# Designing a minibinder against a Bacteroides glycosyltransferase

The target was a glycosyltransferase from Bacteroides, possibly a single domain of it.

Target sequence: NKFSNVYPTIIFIGRLEPKKQLHNILTAIYLLKKRQVNLNCVFIGNGSDKELLMKKAQELKIDKQVWFYGACYDEKQIAQLIFNADLCLSPGNVGLTSIHALSFGTPVITHNNFSHQMPEFEAIIKGVNGDFFKENDIEDMVTTTKNWFQNHPDKNAELIAHCYKIIDSKYNPYYQISIIKQALKQC

Starting binder sequence: MKKLREMQDDFKKKLKEESPNMTREEVIKFIRDHEKKMEEQPHYYTRGSSIPNLSAESLLKIINR

A model of the two together, with the target as the first chain:
Amino acid sequence: NKFSNVYPTIIFIGRLEPKKQLHNILTAIYLLKKRQVNLNCVFIGNGSDKELLMKKAQELKIDKQVWFYGACYDEKQIAQLIFNADLCLSPGNVGLTSIHALSFGTPVITHNNFSHQMPEFEAIIKGVNGDFFKENDIEDMVTTTKNWFQNHPDKNAELIAHCYKIIDSKYNPYYQISIIKQALKQC
Amino acid sequence: MKKLREMQDDFKKKLKEESPNMTREEVIKFIRDHEKKMEEQPHYYTRGSSIPNLSAESLLKIINR
């Protein structure tokens, strides 16, 4: 089910549940298409919203731009899918998906209500390896996504390196052990 | 590697759930035991097995509660 076009590809990985607000990805693709910006989307996962999302994609006439991959438990295959995507978009809370996407060179956009987010949102550095939009604001999400692709028309080596940098410096066992030791020294 | 990720996740959950019923010394020992377990694991880290973040500030708040 690979796309026959060369549009940039958005990826979402996780359970397809209402809390993830994935219908907003479809709305964003639709609105951007009407504004002459064409994007593809890959959903990796299963969940209660899958059928509703498929129906909405058909109703919005963007079904040829949306791939419902299904669940994937093969880490090498997931890595390939993430690396080949241009952007990971999480309308709801992003959680561990942020460090997962960055680990395979893919920038992340999610909402800016940080009190609702798990701490891993901190891996995202605005303008460097991702961006944030106002929570529950579909127009801000659309604008943020559009501006991202305007400023990063392709996923080049510099962008990929920015994604890797935060993971290699902070989200690894060596750094995490040092943080624990630092805390214990202050006792 | 998934094992280190799971260890860190489990540690964060247990610390949150059990620390209210621990003395300061018990919390410090629990944290120290976790640090030692992490050091004893193989160092076959890859980017695909990235580890959730801990913060020194959060640990100190629990220790000094």
């Amino acid at each position: 089910n690979k796309f026959s076009n060369v549009y940039p590809t958005i990826i979402f990985i996780g359970r397809l549940e209402p809390k993830k607000q994935l219908h907003n990805i479809l709305t964003a693709i639709y609105l951007l298409k009407k504004r002459q910006v064409n994007l593809n989307c890959v959903f990796i996962g299963n969940g209660s919203d899958k059928e509703l999302l498929m129906k909405k994609a058909q109703e919005l006439k963007i079904d040829k731009q949306v791939w419902f991959y299904g669940a994937c438990y093969d880490e090498k295959q997931i890595a390939q899918l993430i690396f080949n995507a241009d952007l990971c978009l999480s309308p709801g809370n992003v959680g561990l998906t942020s460090i997962h996407a960055l680990s395979f060179g893919t920038p992340v956009i999610t909402h800016n209500n940080f009190s609702h987010q798990m701490p891993e949102f901190e891996a995202i550095i605005k303008g460097v390896n991702g961006d944030f939009f106002k929570e529950n604001d579909i127009e801000d999400m659309v604008t943020t996504t559009k501006n991202w692709f305007q400023n990063h028309p392709d996923k080049n080596a510099e962008l990929i390196a920015h994604c890797y940098k935060i993971i290699d410096s902070k989200y690894n066992p060596y750094y995490q052990i040092s943080i624990i030791k630092q805390a214990l020294k202050q006792c | 590697m998934k094992k280190l990720r799971e260890m860190q996740d489990d540690f964060k959950k247990k610390l949150k759930e059990e620390s209210p019923n621990m003395t300061r010394e018990e919390v410090i020992k629990f944290i120290r035991d976790h640090e030692k377990k992490m050091e004893e694991q193989p160092h076959y880290y890859t980017r695909g097995s990235s580890i959730p973040n801990l913060s020194a500030e959060s640990l100190l708040k629990i220790i000094n509660r």

All structures and effects on binding described here were computed, not measured.

## 1. D9K

The D9K design was inferior by the score to the starting binder, which remained the reference. Binder D9, in helix 1, had only grazed target L96. With the charge reversed, no reliable binding pose emerged, a result that so faint a contact did not explain.

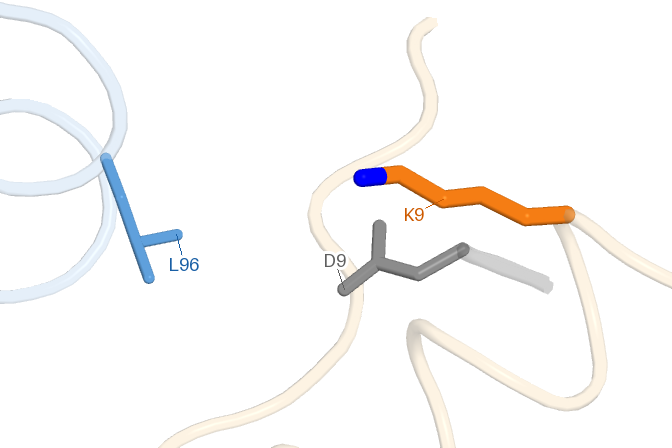
D9K near target L96, with the old side chain gray, the new one orange and target residues blue. These views use one predicted model apiece and draw its polar contacts as dashes; a bond that most other predictions lack is treated as absent in the text.

## 2. I28H/H43Q/A56S

Together, I28H/H43Q/A56S scored as inferior and were dropped. In helix 2, binder I28 had rested against target C187, while H43 had packed against target Y174 and formed a backbone hydrogen bond with it. A56, in helix 3, had brushed target I179, Q182 and A183. Polar groups may have suited the nonpolar contacts poorly, but the new pose was uncertain and no replacement was isolated.

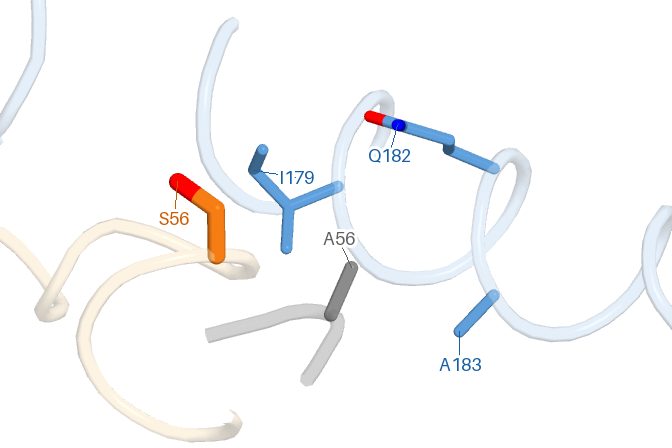
A56S, laid onto the reference pose, beside target I179, Q182 and A183.

## 3. R24L/Y45R/L54Y

R24L/Y45R/L54Y was inferior by the score. Binder R24, in helix 2, had hardly reached target C187. In the binder's loop, Y45 had hydrogen-bonded to the backbone of target Y171 and lain against N172, P173 and Y174, while L54 had touched target I180 and made a backbone hydrogen bond to Q176. Losing the ring at 45 or crowding position 54 could have mattered, though the model placed this binder too uncertainly to tell.

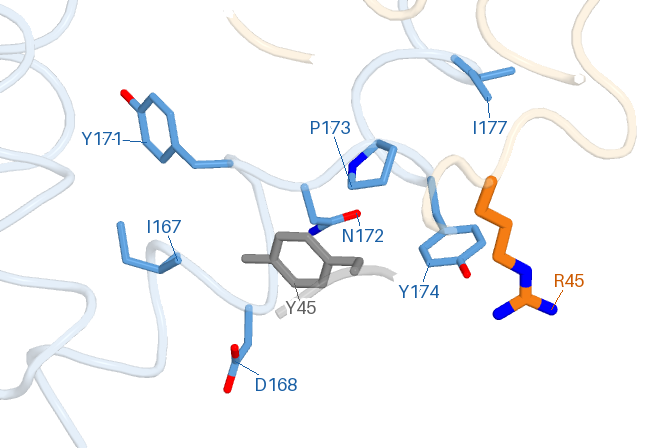
Y45R, overlaid on the reference pose, among target residues including Y171, N172, P173 and Y174.

## 4. I28M/L60Q

The score rated I28M/L60Q inferior. Binder I28 had met target C187, and L60, in helix 3, had packed against target A183 and Q186. A flexible methionine and a polar glutamine may have covered this helix end less well than branched hydrocarbons, but no dependable pose was available to check.

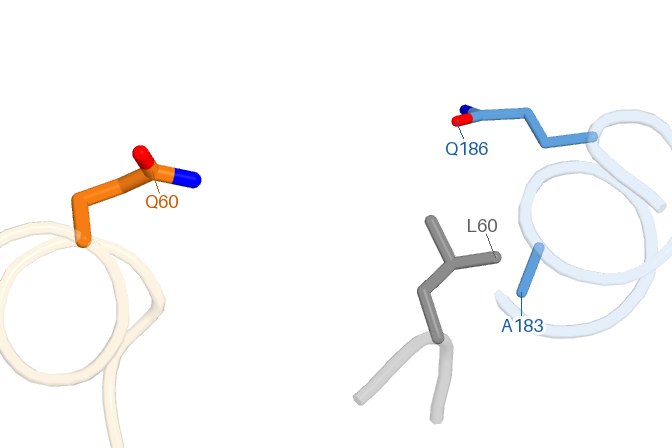
L60Q, superimposed on the reference pose, next to target A183 and Q186.

## 5. R24N

R24N alone gave an inferior score. The binder's arginine had made only glancing contact with target C187, yet the design had no trustworthy pose without it. Contacts offered little explanation.

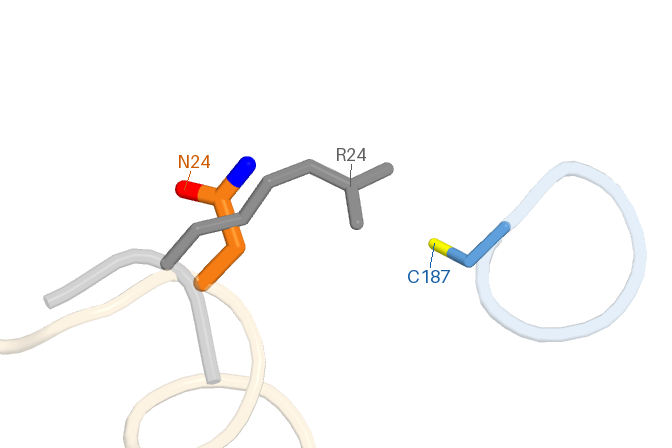
R24N, laid onto the reference pose, near target C187.

## 6. H34V

By the score, H34V was inferior, and the starting binder stayed the reference. Binder H34, in helix 2, had just skimmed target I180, and the valine design could not be placed with confidence. Valine favors helices only weakly, so the cost may have arisen within the binder.

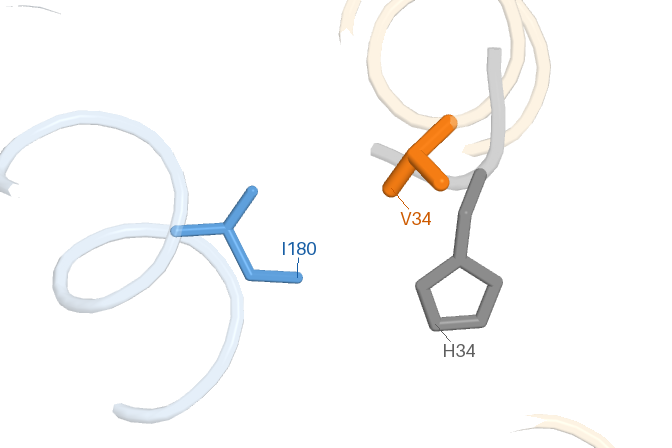
H34V, overlaid on the reference pose, near target I180.

## 7. K29Q

K29Q was superior by the score and became the reference. Neither lysine nor glutamine at this helix 2 position touched the target consistently. Elsewhere, binder D9 settled against target L96, and loop residue S50 gained packing with target I167 and a hydrogen bond to the backbone of I99. Removing the charge apparently acted indirectly.

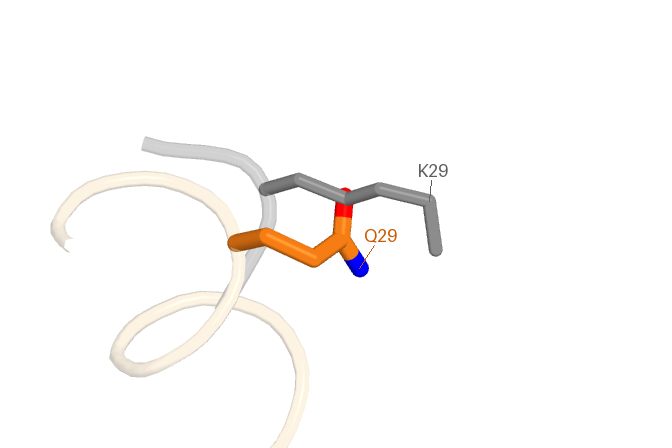
K29Q, with no target residue close enough to be drawn.

## 8. E35L/A56L

The pair E35L/A56L scored as superior and was carried forward. In helix 2, binder E35 had contacted target I180 and K181, and leucine added I177. In helix 3, A56 had only grazed target I179 and A183, whereas leucine packed against both and Q182. Binder E39 lost its contact with target I177, as did L54 with I180. Both leucines plausibly suited the largely nonpolar surface of this target helix, although their contributions could not be separated.

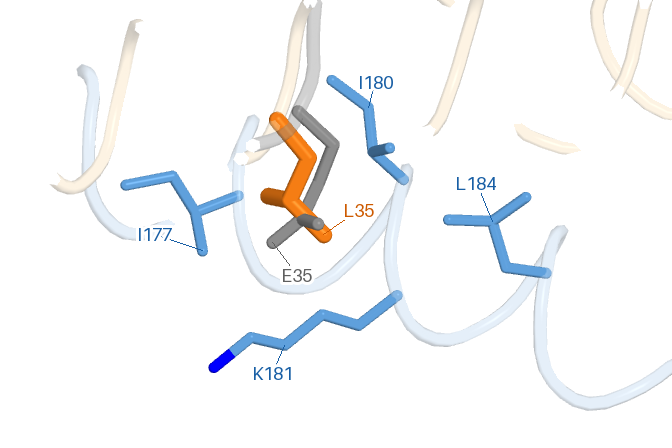
E35L beside target I177, I180, K181 and L184.

## 9. R32Y/I51M/L59W

R32Y/I51M/L59W was far inferior by the score. Binder R32, in helix 2, had leaned on target L184, and L59, in helix 3, on I180 and A183. Loop residue I51 had shared a backbone-to-backbone hydrogen bond with target Y171 and packed against N172, P173 and Q176. No reliable pose remained. Large rings may have crowded the interface, or methionine may have unsettled the loop.

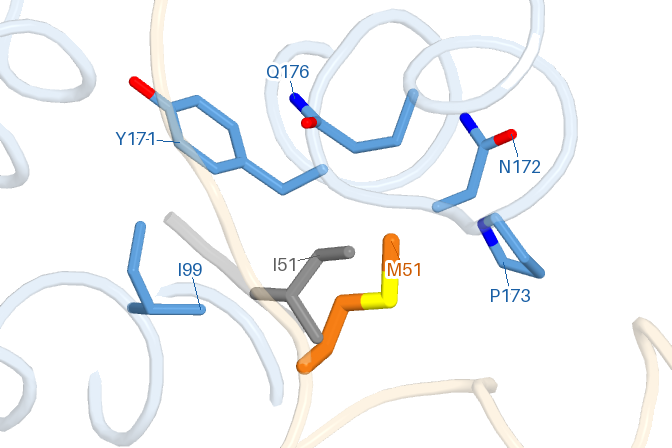
I51M among target I99, Y171, N172, P173 and Q176.

## 10. P52V/L56V

With P52V/L56V, the score was inferior and the reference stood. Binder loop residue P52 had touched target L96 and I99, but valine kept only L96. V56 retained all of leucine's partners. Binder M38 gained target P173 and Q176, while K3 lost E75 and R5 lost packing with L96 and H100. Proline's rigidity may have helped hold the loop in place, though a cost from the smaller V56 was also possible.

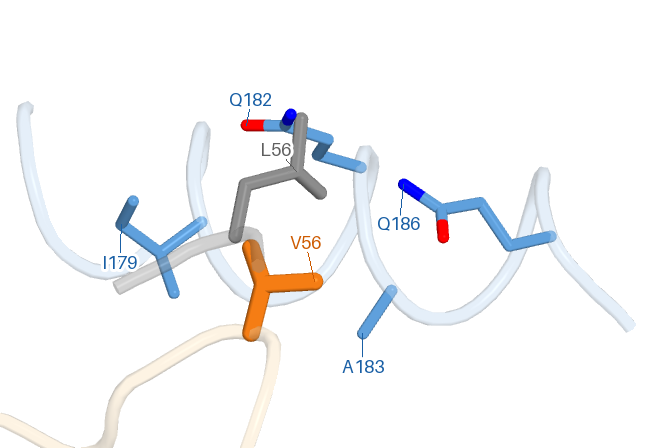
L56V facing target I179, Q182, A183 and Q186.

## 11. R47W

The R47W design proved inferior by the score. In the binder's loop, R47 had formed a salt bridge with target D168, a backbone hydrogen bond to S103, and packing contacts with S103 and Y164. Tryptophan held no lasting contact, and binder K3 and R5 also lost contacts despite gains at E39 and N53. This site seemed to favor a long, positive side chain able to reach the aspartate.

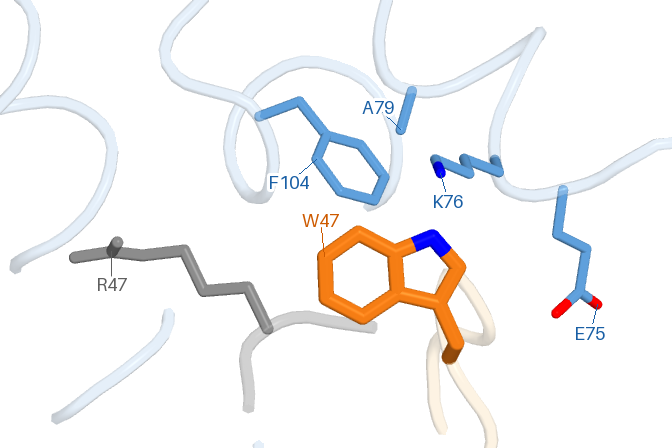
R47W, with the old binder laid onto the new pose, shown with target E75, K76, A79 and F104.

## 12. L4P

L4P earned a superior score and became the reference. Binder L4, at the start of helix 1, had packed against target P173, whereas proline made no persistent contact. Binder M38 gained target Q176. Proline is often tolerated in a helix's first turn and may have adjusted the binder's N-terminus, but the contacts did not clearly explain the improvement.

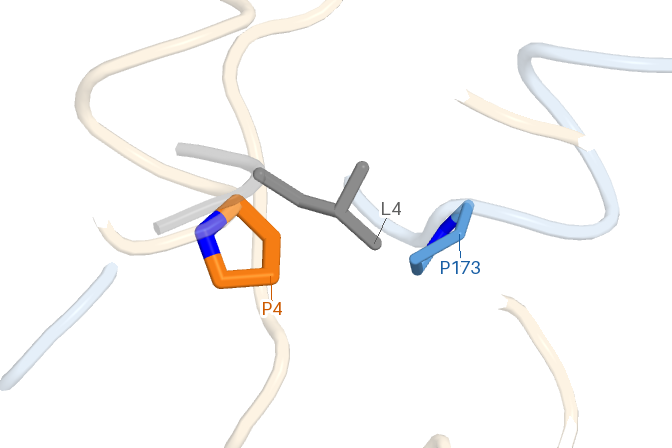
L4P near target P173.

## 13. P42K/S50A/N53I

By the score, P42K/S50A/N53I was superior, and all three replacements were kept. Binder P42, in helix 2, had lacked a stable contact, while lysine made a backbone hydrogen bond to target Y174. In the loop, A50 kept target I167 but gave up serine's packing and hydrogen bond with I99. N53 had touched target Y171 and hydrogen-bonded to Q176, whereas isoleucine packed against K170, Y171, Y175 and Q176.

Broader nonpolar packing may have outweighed the lost hydrogen bonds. Binder D9 also ceased to lie near the like charge of target E120. No single replacement could be credited.

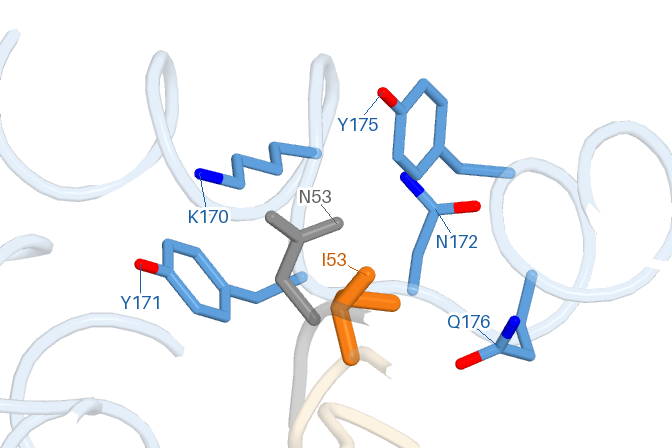
N53I among target K170, Y171, N172, Y175 and Q176.

## 14. K3L/I31T/L35I

The score found K3L/I31T/L35I far inferior. Binder K3, just before helix 1, had formed a salt bridge with target E75, and leucine lost that contact. In helix 2, T31 still touched target L184, and I35 still met I177, I180 and K181. Binder R5 and D9 both lost target L96, and R5 its packing with H100. A loosened N-terminal region was one plausible cause, though unchanged partners at 31 and 35 did not guarantee an equally good fit.

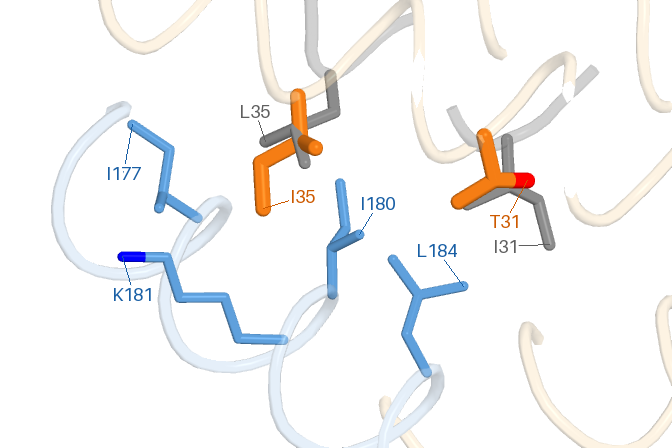
L35I and I31T beside target I177, I180, K181 and L184.

## 15. K3M/R5T

K3M/R5T was inferior by the score. Methionine lost the salt bridge between binder K3 and target E75. Binder R5, in helix 1, had packed against target L96, I99 and H100 and hydrogen-bonded to H100, but the short threonine kept none of this. Binder K42 traded its hydrogen bond for packing with target P173, Y174 and I177. As in design 14, the N-terminal region seemed to benefit from long, basic side chains.

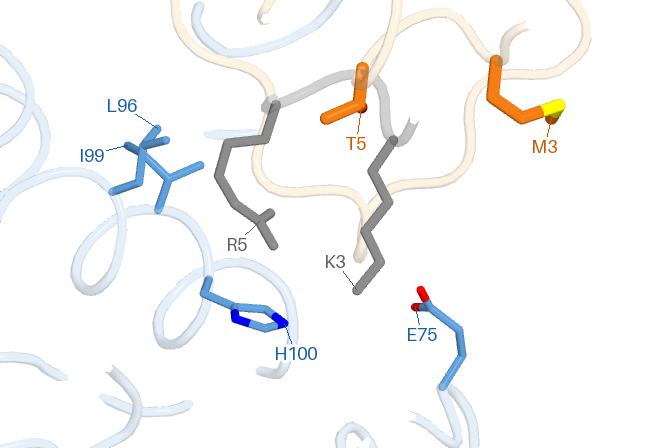
R5T and K3M near target E75, L96, I99 and H100.

## 16. D9N/I31L/E39P

D9N/I31L/E39P received an inferior score and was not kept. Binder N9 lost aspartate's contact with target L96, while L31 preserved isoleucine's contact with L184. Binder E39, in helix 2, had formed a salt bridge with target K181, but proline only brushed P173, Y174 and I177. Losing the charge pair and straining the helix could have outweighed new contacts, such as binder F11 with target I180.

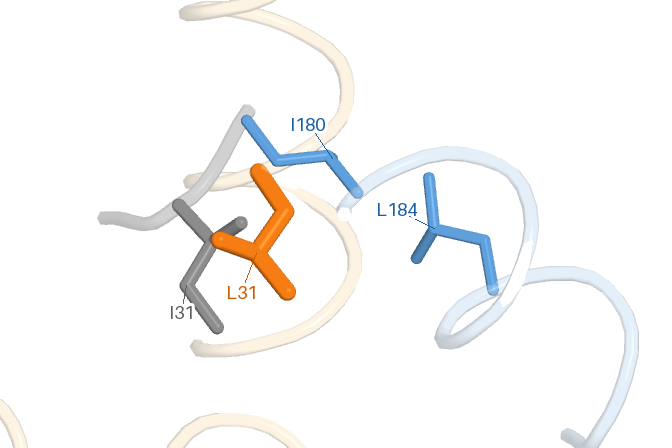
I31L beside target I180 and L184.

## What this target wants from a binder

Design 13 was the best overall and far superior to the start by the score, with a confidently predicted interface. It carried L4P/K29Q/E35L/P42K/S50A/N53I/A56L.

Final binder sequence: MKKPREMQDDFKKKLKEESPNMTREEVIQFIRDHLKKMEEQKHYYTRGSAIPILSLESLLKIINR

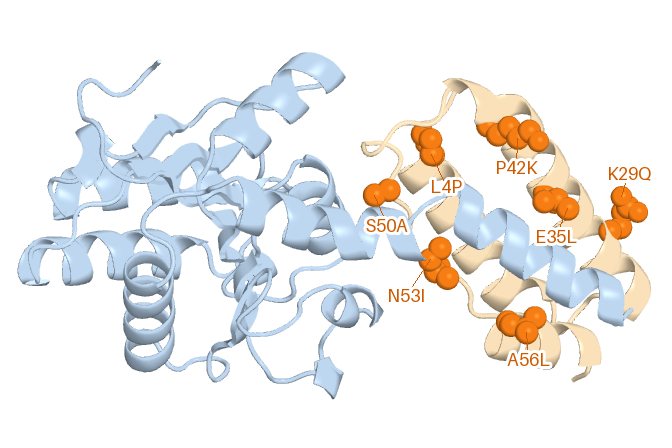
The final complex, with the target pale blue, the binder pale orange and side chains differing from the start as orange spheres.

The predictions favored aliphatic side chains along the target's C-terminal helix: binder L35 and M38 over I177, I31 on L184, L56, L59 and L60 around A183, and I28 and I63 at C187. In the binder's loop, they favored Y45 against target P173 and Y174, I53 against Y171 and Y175, and backbone hydrogen bonds from I51 to Y171 and from L54 to Q176.

Around this core, the modelled interface used complementary charges, pairing binder K3 with target E75, K12 with E120, E39 with K181 and R47 with D168. Binder R5 reached target H100, and Q8 hydrogen-bonded to Q176.

The predictions disfavored designs that removed salt bridges, put polar groups on nonpolar contacts or introduced large rings, although only R47W tested any of these alone. Replacements at the lightly contacting D9, R24 and H34 were also disfavored, so a faint contact did not mark a position as free to change.